Interviewer: The target is Protein Smf from Geodia barretti, possibly just one domain of it: MTTSTDQAKYWVAFNRISTIGRARFAILESYFGDLETAWRAGSSDLAAAGLDQRSVRAIVSRRPSISPDAEWERLEKLGIDAITVRDPAYPSLLREVYDYPPVLYVKAQYPA

The starting minibinder is: ENWSEEEIYELAKRIVRDLLSKGMTPVYIDPEDEEFFEEEGESEEENYELMARYLRRLIERGLRRRRQ

The predicted pose of the binder on its target:
Amino acid sequence: MTTSTDQAKYWVAFNRISTIGRARFAILESYFGDLETAWRAGSSDLAAAGLDQRSVRAIVSRRPSISPDAEWERLEKLGIDAITVRDPAYPSLLREVYDYPPVLYVKAQYPA
Amino acid sequence: ENWSEEEIYELAKRIVRDLLSKGMTPVYIDPEDEEFFEEEGESEEENYELMARYLRRLIERGLRRRRQ
Repeated sequence: MTTSTDQAKYWVAFNRISTIGRARFAILESYFGDLETAWRAGSSDLAAAGLDQRSVRAIVSRRPSISPDAEWERLEKLGIDAITVRDPAYPSLLREVYDYPPVLYVKAQYPA
Repeated sequence: ENWSEEEIYELAKRIVRDLLSKGMTPVYIDPEDEEFFEEEGESEEENYELMARYLRRLIERGLRRRRQ
């Protein structure tokens, strides 16, 4: 299972919100089905998904200043890829850490 | 789940080795500061250590969040 480019930018966007870690990524993904849908959700739907009010407010307050497309473009210009925990390239040993980072940033050293 | 600093560092080094075997080098980005920490060492060993330090910081950040 691999996170598509169209979905990865929403993982990157949510990752910019410091209160949103592994557990909250899982809540959002489970309830909304994908993070694109979650990114568009209103505060009442975010709360219905099971997020605490602090997390709901962080999303609602930060979201207007975070553009998934702009975040993705910045990474592309720097030559940085984002690997999500859903990607086969995500290190399996890192997944064994209880609070593993949902997104890992890498650079390709050389095309293998 | 009570990992020592030494255990976290050894794990980070193994993860870097896995990433390198796939042709990738980890880049640390602080989500709150939006700063990229890209440092290049003067040797492969120095670069390996820098990458391991970056992964350790990611792991430690996650562990601290859980403990709050």

Designer: Structures and binding outcomes here are all predictions, with nothing measured.

Interviewer: What does Met24Glu/Val27Gln do to the binder?

Designer: It is predicted to weaken binding. Binder Met24 rests against target Ile83 and Val106, while glutamate keeps only Val106. Gln27 preserves valine's contacts, including a backbone hydrogen bond to target Tyr105. Putting polar groups on this largely hydrophobic surface probably costs something, though the two mutations can't be separated.

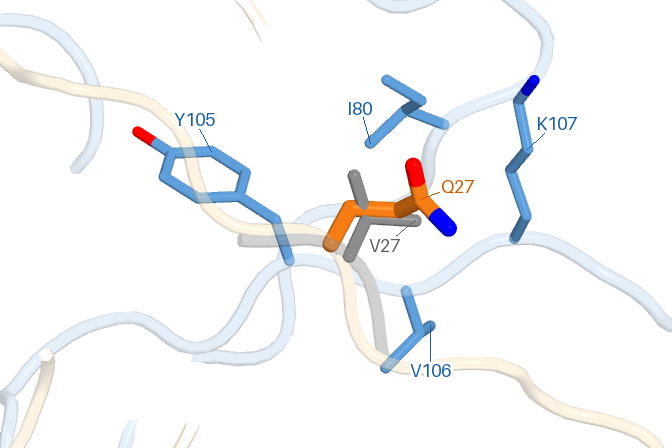
Val27Gln beside target Ile80, Tyr105, Val106 and Lys107, with the old side chain gray, the new one orange and target residues blue. Only one of the repeated predictions is pictured each time, with dashes for its possible hydrogen bonds; a bond that most other predictions lack is treated as absent in the text.

Interviewer: And Glu34Arg/Glu38Asp?

Designer: Predicted binding is about the same. Position 34 gives up its salt bridge with target Arg16 but gains a backbone hydrogen bond to target Arg74. Asp38 forms a salt bridge with target Lys107, where glutamate had no steady partner. The gains may offset the loss.

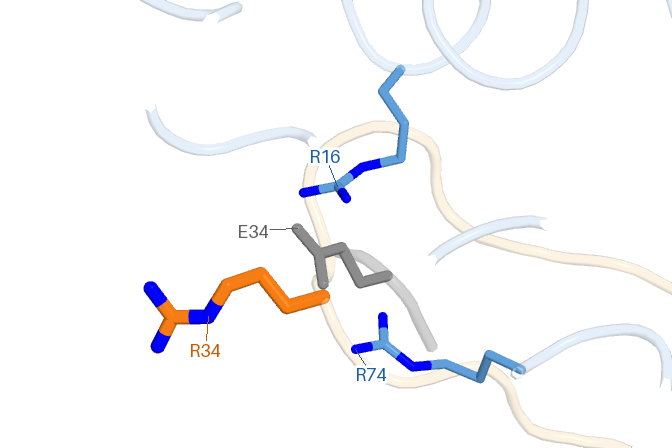
Glu34Arg with target Arg16 and Arg74.

Interviewer: How does Val27Ala/Glu38Asn compare?

Designer: It ranks level with the parent sequence. Ala27 keeps the backbone bond to target Tyr105 and trades contact with Lys107 for Ile80, while Asn38 only grazes Lys107. That bond needs no particular side chain, which may be why a smaller one is tolerated.

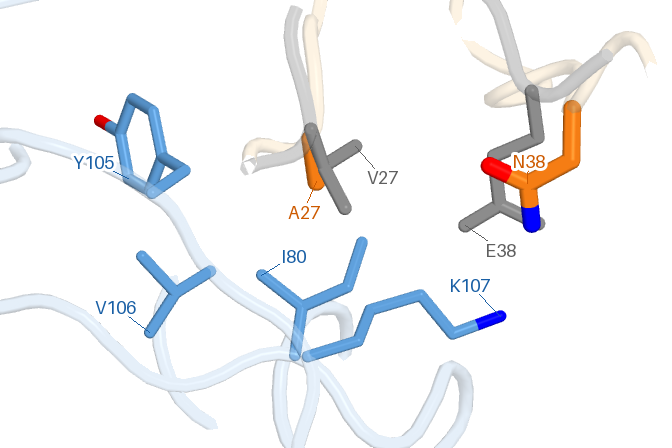
Val27Ala/Glu38Asn near target Ile80, Tyr105, Val106 and Lys107.

Interviewer: What about Glu1Pro/Arg65Asn?

Designer: Predicted affinity hardly moves. The binder's first residue had little contact to lose. Arg65 hydrogen-bonds to the backbone of target Ser18, which the shorter asparagine scarcely reaches, so that bond seems dispensable here.

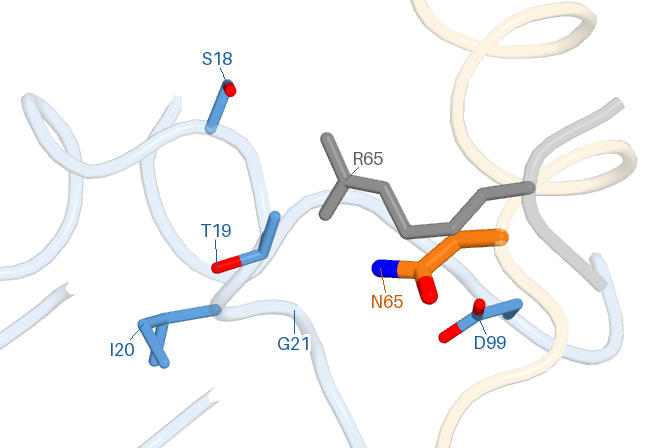
Arg65Asn with target Ser18, Thr19, Ile20, Gly21 and Asp99.

Interviewer: What happens with Leu19Tyr/Leu55Tyr?

Designer: The ranking stays much the same. Tyr19 keeps leucine's contacts with target Pro91 and Leu104, adds Ile83 and Val106, and hydrogen-bonds to the Ala89 backbone. Tyr55 settles against Leu104. But binder Lys22 loses its own bond to Ala89, and Met24 loses Ile83, so the rings may mostly be taking over their neighbors' contacts.

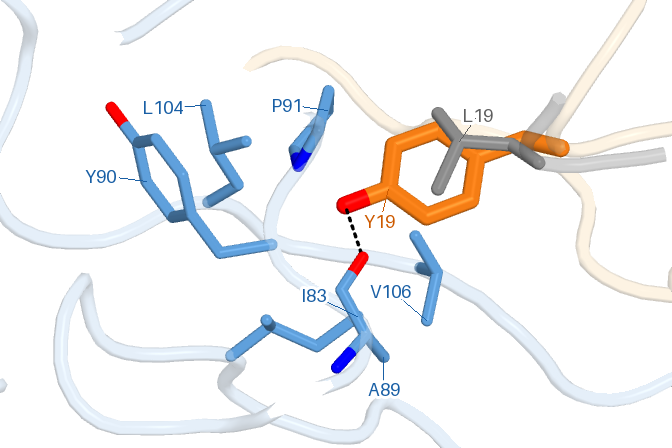
Leu19Tyr among target Ile83, Ala89, Tyr90, Pro91, Leu104 and Val106.

Interviewer: And Glu1Arg/Arg14Leu/Leu63Met/Arg66Lys?

Designer: No real change in binding is predicted. Leu14 lies against target Leu93 as arginine did, suggesting that the carbon chain supplies this contact. Lys66 replaces a salt bridge to target Asp99 with packing against Tyr98 and Asp99. Positions 1 and 63 have little or no target contact either way.

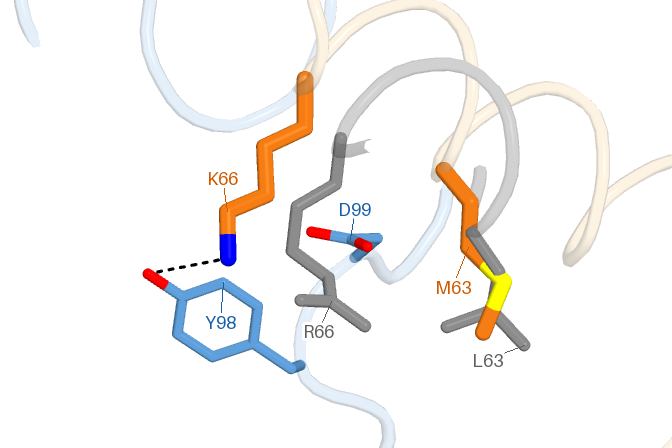
Arg66Lys and Leu63Met beside target Tyr98 and Asp99.

Interviewer: How does Phe36Ala/Glu38Asp fare?

Designer: It ranks alongside the parent sequence. Removing the ring leaves only glancing contact where binder Phe36 met target Leu78 and Ile80, while Asp38 again pairs with target Lys107. Either the ring contributes little or the salt bridge compensates.

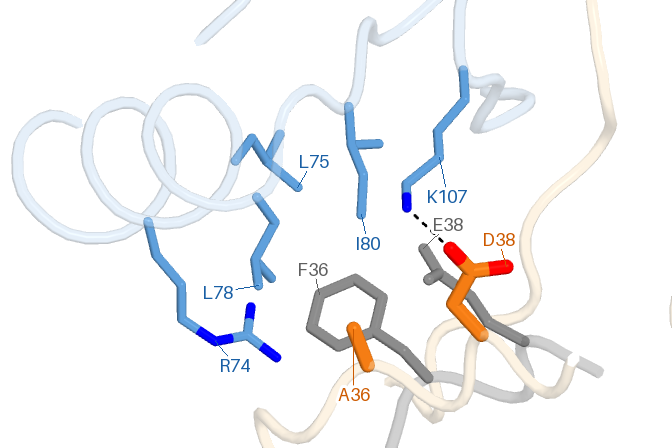
Phe36Ala/Glu38Asp with target Arg74, Leu75, Leu78, Ile80 and Lys107.

Interviewer: What comes of Leu11Met/Met24Tyr/Ile29Val/Gly62Ala?

Designer: Predicted affinity increases, and this becomes the parent sequence. Tyr24 covers target Ala108 as well as Ile83 and Val106. Ala62 lightly touches target Val97, Asp99 and Tyr100, and alanine generally stabilizes a helix better than glycine. Binder Lys22, Phe36 and Leu63 also gain packing, although Met11 loosens against target Leu93 and Val29 loses Ile80. No single mutation can take the credit.

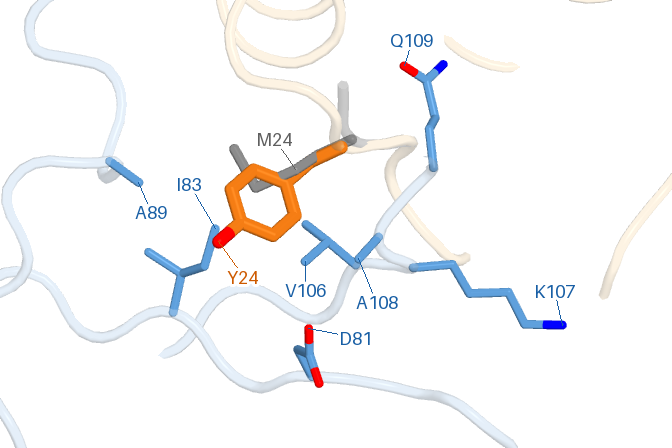
Met24Tyr with target Asp81, Ile83, Ala89 and Val106 through Gln109.

Interviewer: What about Met11Ile/Leu19Tyr/Glu34Asp/Glu38Asp?

Designer: It ranks far lower, and the binder has no reliably predicted placement. In the parent sequence, these positions touch target residues including Leu93, Pro91, Arg16 and Lys107. Tyr19 and Asp38 were tolerated earlier. Tyr19 might now crowd Tyr24, since both have reached target Ile83 and Val106, but there are no new contacts to check that against.

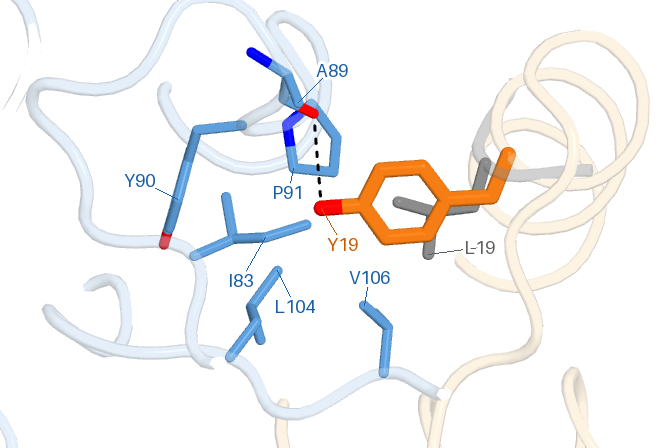
Leu19Tyr with target Ile83, Ala89, Tyr90, Pro91, Leu104 and Val106.

Interviewer: And Glu1Met/Thr25Ala?

Designer: Predicted binding holds steady. Ala25 retains threonine's backbone hydrogen bond to target Lys107 and adds contact with Gln109, while Met1 just brushes target Glu96. Threonine's hydroxyl appears unnecessary for this strand pairing.

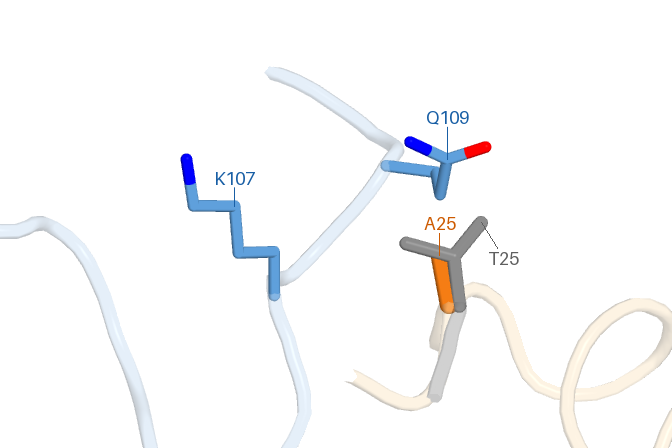
Thr25Ala beside target Lys107 and Gln109.

Interviewer: What does Tyr24Met/Glu60Arg do?

Designer: It leaves predicted affinity roughly unchanged. Met24 keeps target Val106 but loses Ile83 and Ala108, and binder position 60 has no steady target contact with either charge. This cautions against attributing the earlier gain to Tyr24 alone.

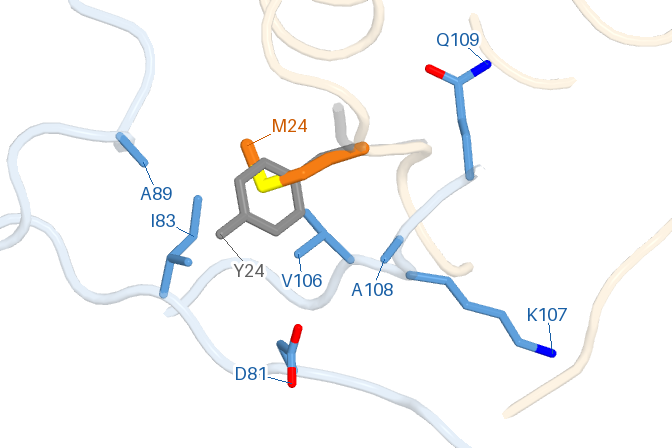
Tyr24Met with target Asp81, Ile83, Ala89 and Val106 through Gln109.

Interviewer: How about Thr25Ala/Tyr28Pro?

Designer: This pair is predicted to boost binding and is carried forward. Ala25 behaves as it did in the neutral design, which points toward Pro28 or the combination. Neither tyrosine nor proline at 28 steadily touches the target, but proline restricts the backbone and may shape the loop. Binder Val29 gains target Leu75 and Ile80, and Tyr24 gains Ala89, even as Glu34 loses its salt bridge to Arg16.

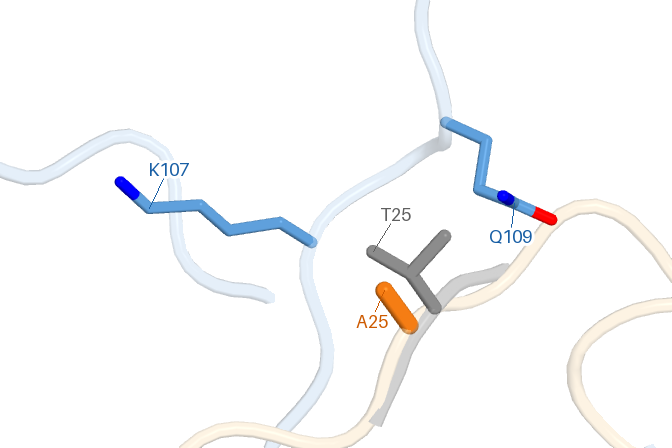
Thr25Ala next to target Lys107 and Gln109.

Interviewer: What follows from Leu20Tyr/Lys22Gln/Glu32Asp/Ile59Val?

Designer: Predicted binding is weaker. Tyr20 makes fuller contact with target Gln109, and Gln22 keeps the bond to Ala89, but Asp32 loses a faint touch on Ser18 and the smaller Val59 only skims Leu94 and Val97. Binder Tyr24 and Val29 also lose their newly gained contacts with target Ala89 and Leu75. Looser hydrophobic packing is a plausible cause.

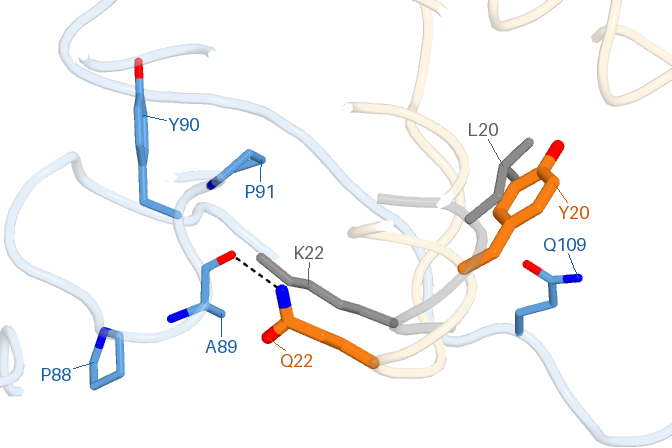
Lys22Gln and Leu20Tyr with target Pro88, Ala89, Tyr90, Pro91 and Gln109.

Interviewer: And Gly23Lys/Ala25Ser?

Designer: The design ranks about even with the parent sequence. Both positions keep their backbone hydrogen bonds, to target Gln109 and Lys107 respectively, and serine adds a bond to Gln109. Again the backbone seems to matter more than these side chains.

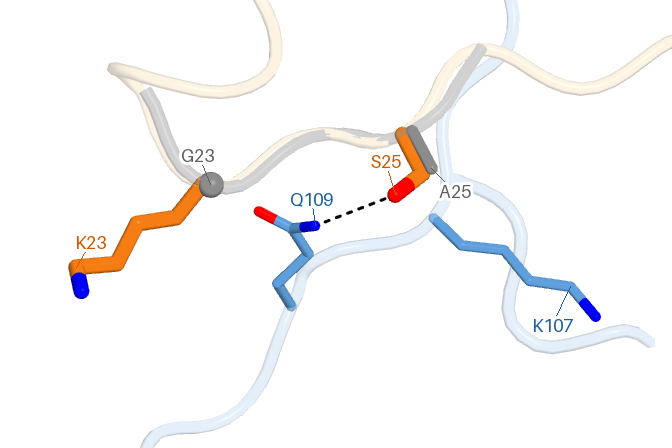
Ala25Ser and Gly23Lys alongside target Lys107 and Gln109.

Interviewer: What is the effect of Met11Gln/Lys22Glu/Val27Ile/Ile59Phe?

Designer: Predicted affinity decreases sharply. Polar Gln11 retreats from target Leu93. Glu22 loses the hydrogen bond to the Ala89 backbone, presumably because a carboxylate cannot donate one as lysine and glutamine can. Ile27 keeps valine's contacts, and Phe59 reaches target Leu94 as well as Val97. That makes positions 11 and 22 the more visible suspects, though the added bulk could also contribute.

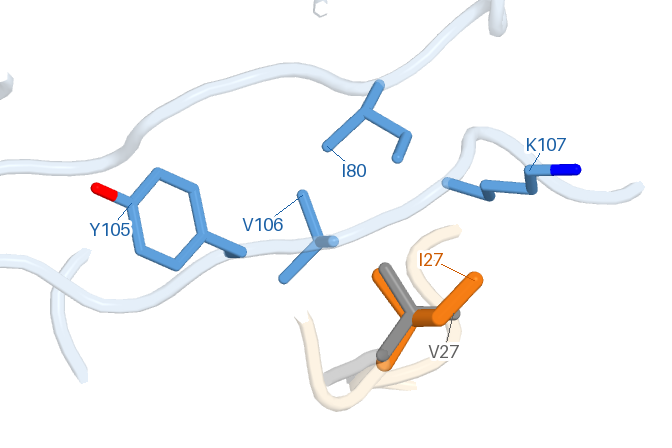
Val27Ile with target Ile80, Tyr105, Val106 and Lys107.

Interviewer: What about Tyr24Lys/Arg61Glu?

Designer: Together they are predicted to weaken binding greatly. Lys24 retains target Val106 but loses Ile83 and Ala89. Glu61 drops arginine's light contact with Ser18, and binder Arg65 loses its hold on target Ser18 and Thr19. Methionine was tolerated at 24 with only Val106 contact, so the charge there, or the reversal at 61, may matter more than the lost packing.

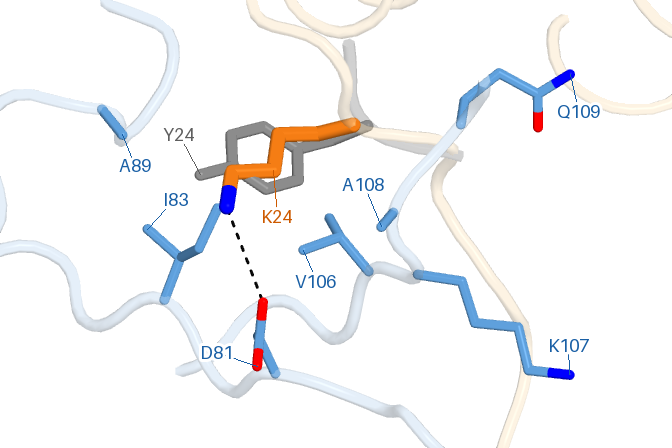
Tyr24Lys with target Asp81, Ile83, Ala89 and Val106 through Gln109.

Interviewer: And Tyr24Glu/Leu63Ile?

Designer: That is predicted to diminish binding. Glu24 likewise keeps only target Val106, Ile63 loses leucine's contact with Val97, and binder Lys22 lets go of Ala89. Every design with a charge at 24 has ranked lower, suggesting a preference for uncharged side chains, though each carried another mutation.

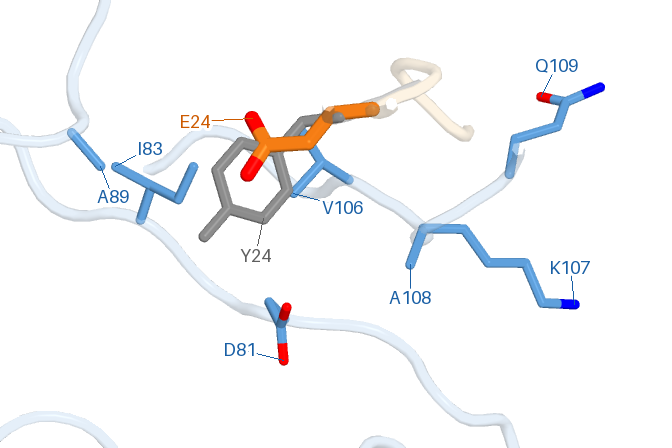
Tyr24Glu with target Asp81, Ile83, Ala89 and Val106 through Gln109.

Interviewer: How does Asp30Leu/Arg66Gln do?

Designer: Predicted binding is stronger, making this the new parent sequence. Leu30 exchanges a salt bridge with target Arg16 for packing against Arg16 and Tyr105. An arginine's carbon chain and an aromatic ring can both suit leucine, whereas an exposed salt bridge competes with water. Gln66 keeps contact with target Tyr98 and adds a hydrogen bond to the Asp99 backbone. Either mutation could be responsible.

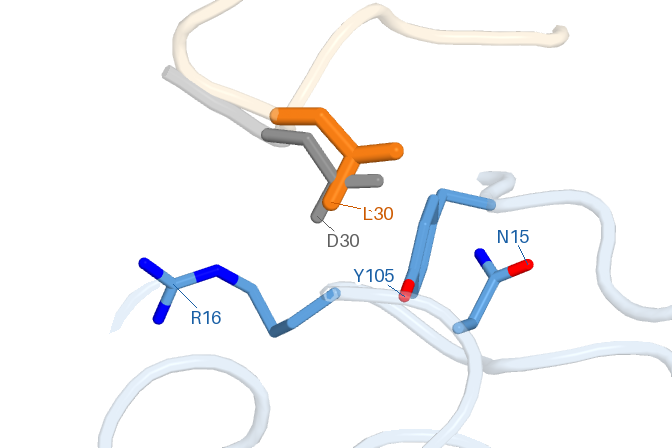
Asp30Leu beside target Asn15, Arg16 and Tyr105.

Interviewer: And Arg14Glu/Glu39Val?

Designer: The design ranks much lower. Glu14 still lies against target Leu93, and position 39 has no steady target contact before or after, so direct contacts don't explain the drop. Elsewhere, binder Trp3 loses target Val97, and Val29 loses Leu75 and Ile80, while Glu34 regains Arg16. Since leucine was tolerated at 14, the negative charge may be the problem, but Val39 could instead disturb the loop.

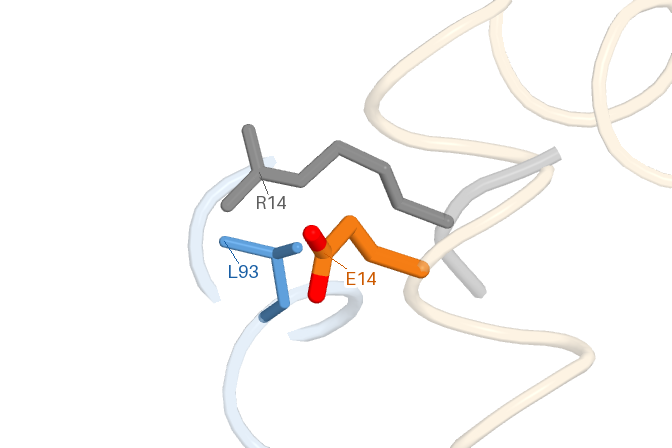
Arg14Glu beside target Leu93.

Interviewer: Which design comes out best overall?

Designer: The one carrying Leu11Met/Met24Tyr/Thr25Ala/Tyr28Pro/Ile29Val/Asp30Leu/Gly62Ala/Arg66Gln. It ranks far higher than the start, with a confidently predicted interface.

Its sequence is: ENWSEEEIYEMAKRIVRDLLSKGYAPVPVLPEDEEFFEEEGESEEENYELMARYLRRLIERALRRQRQ

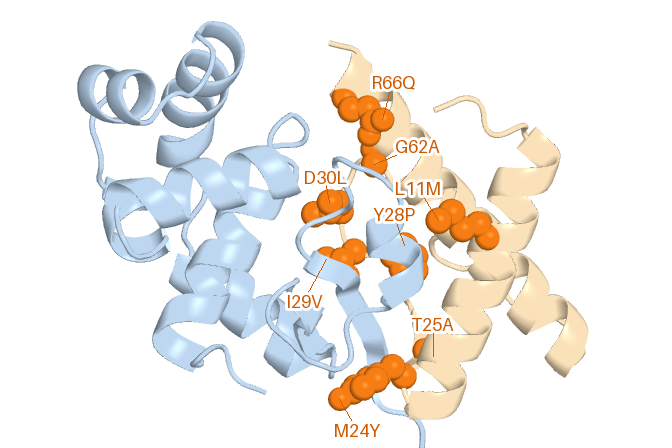
The final complex, with the target pale blue, the binder pale orange and side chains that differ from the start as orange spheres.

Interviewer: What does this target want from a binder?

Designer: The predictions favor backbone pairing from binder positions 23, 25 and 27 to target Gln109, Lys107 and Tyr105, with some freedom in those side chains. Hydrophobic packing surrounds it: tyrosine or methionine at 24 over target Val106, a compact residue such as valine at 29 against Leu75, Ile80 and Tyr105, and leucine at 30 against Arg16 and Tyr105. Proline at 28 may help arrange that loop.

On the binder's helices, the favored designs have nonpolar residues at 11, 15, 19, 59 and 63 over target Pro91, Leu93, Leu94 and Val97. They also have hydrogen-bond donors at 22 and 66 for the backbones of target Ala89 and Asp99.

The predictions argue against charge at 24 and, less certainly because the mutations came in groups, against glutamate at 14, 22 or 61 and glutamine at 11. Extra salt bridges or bulkier rings do not reliably improve predicted binding.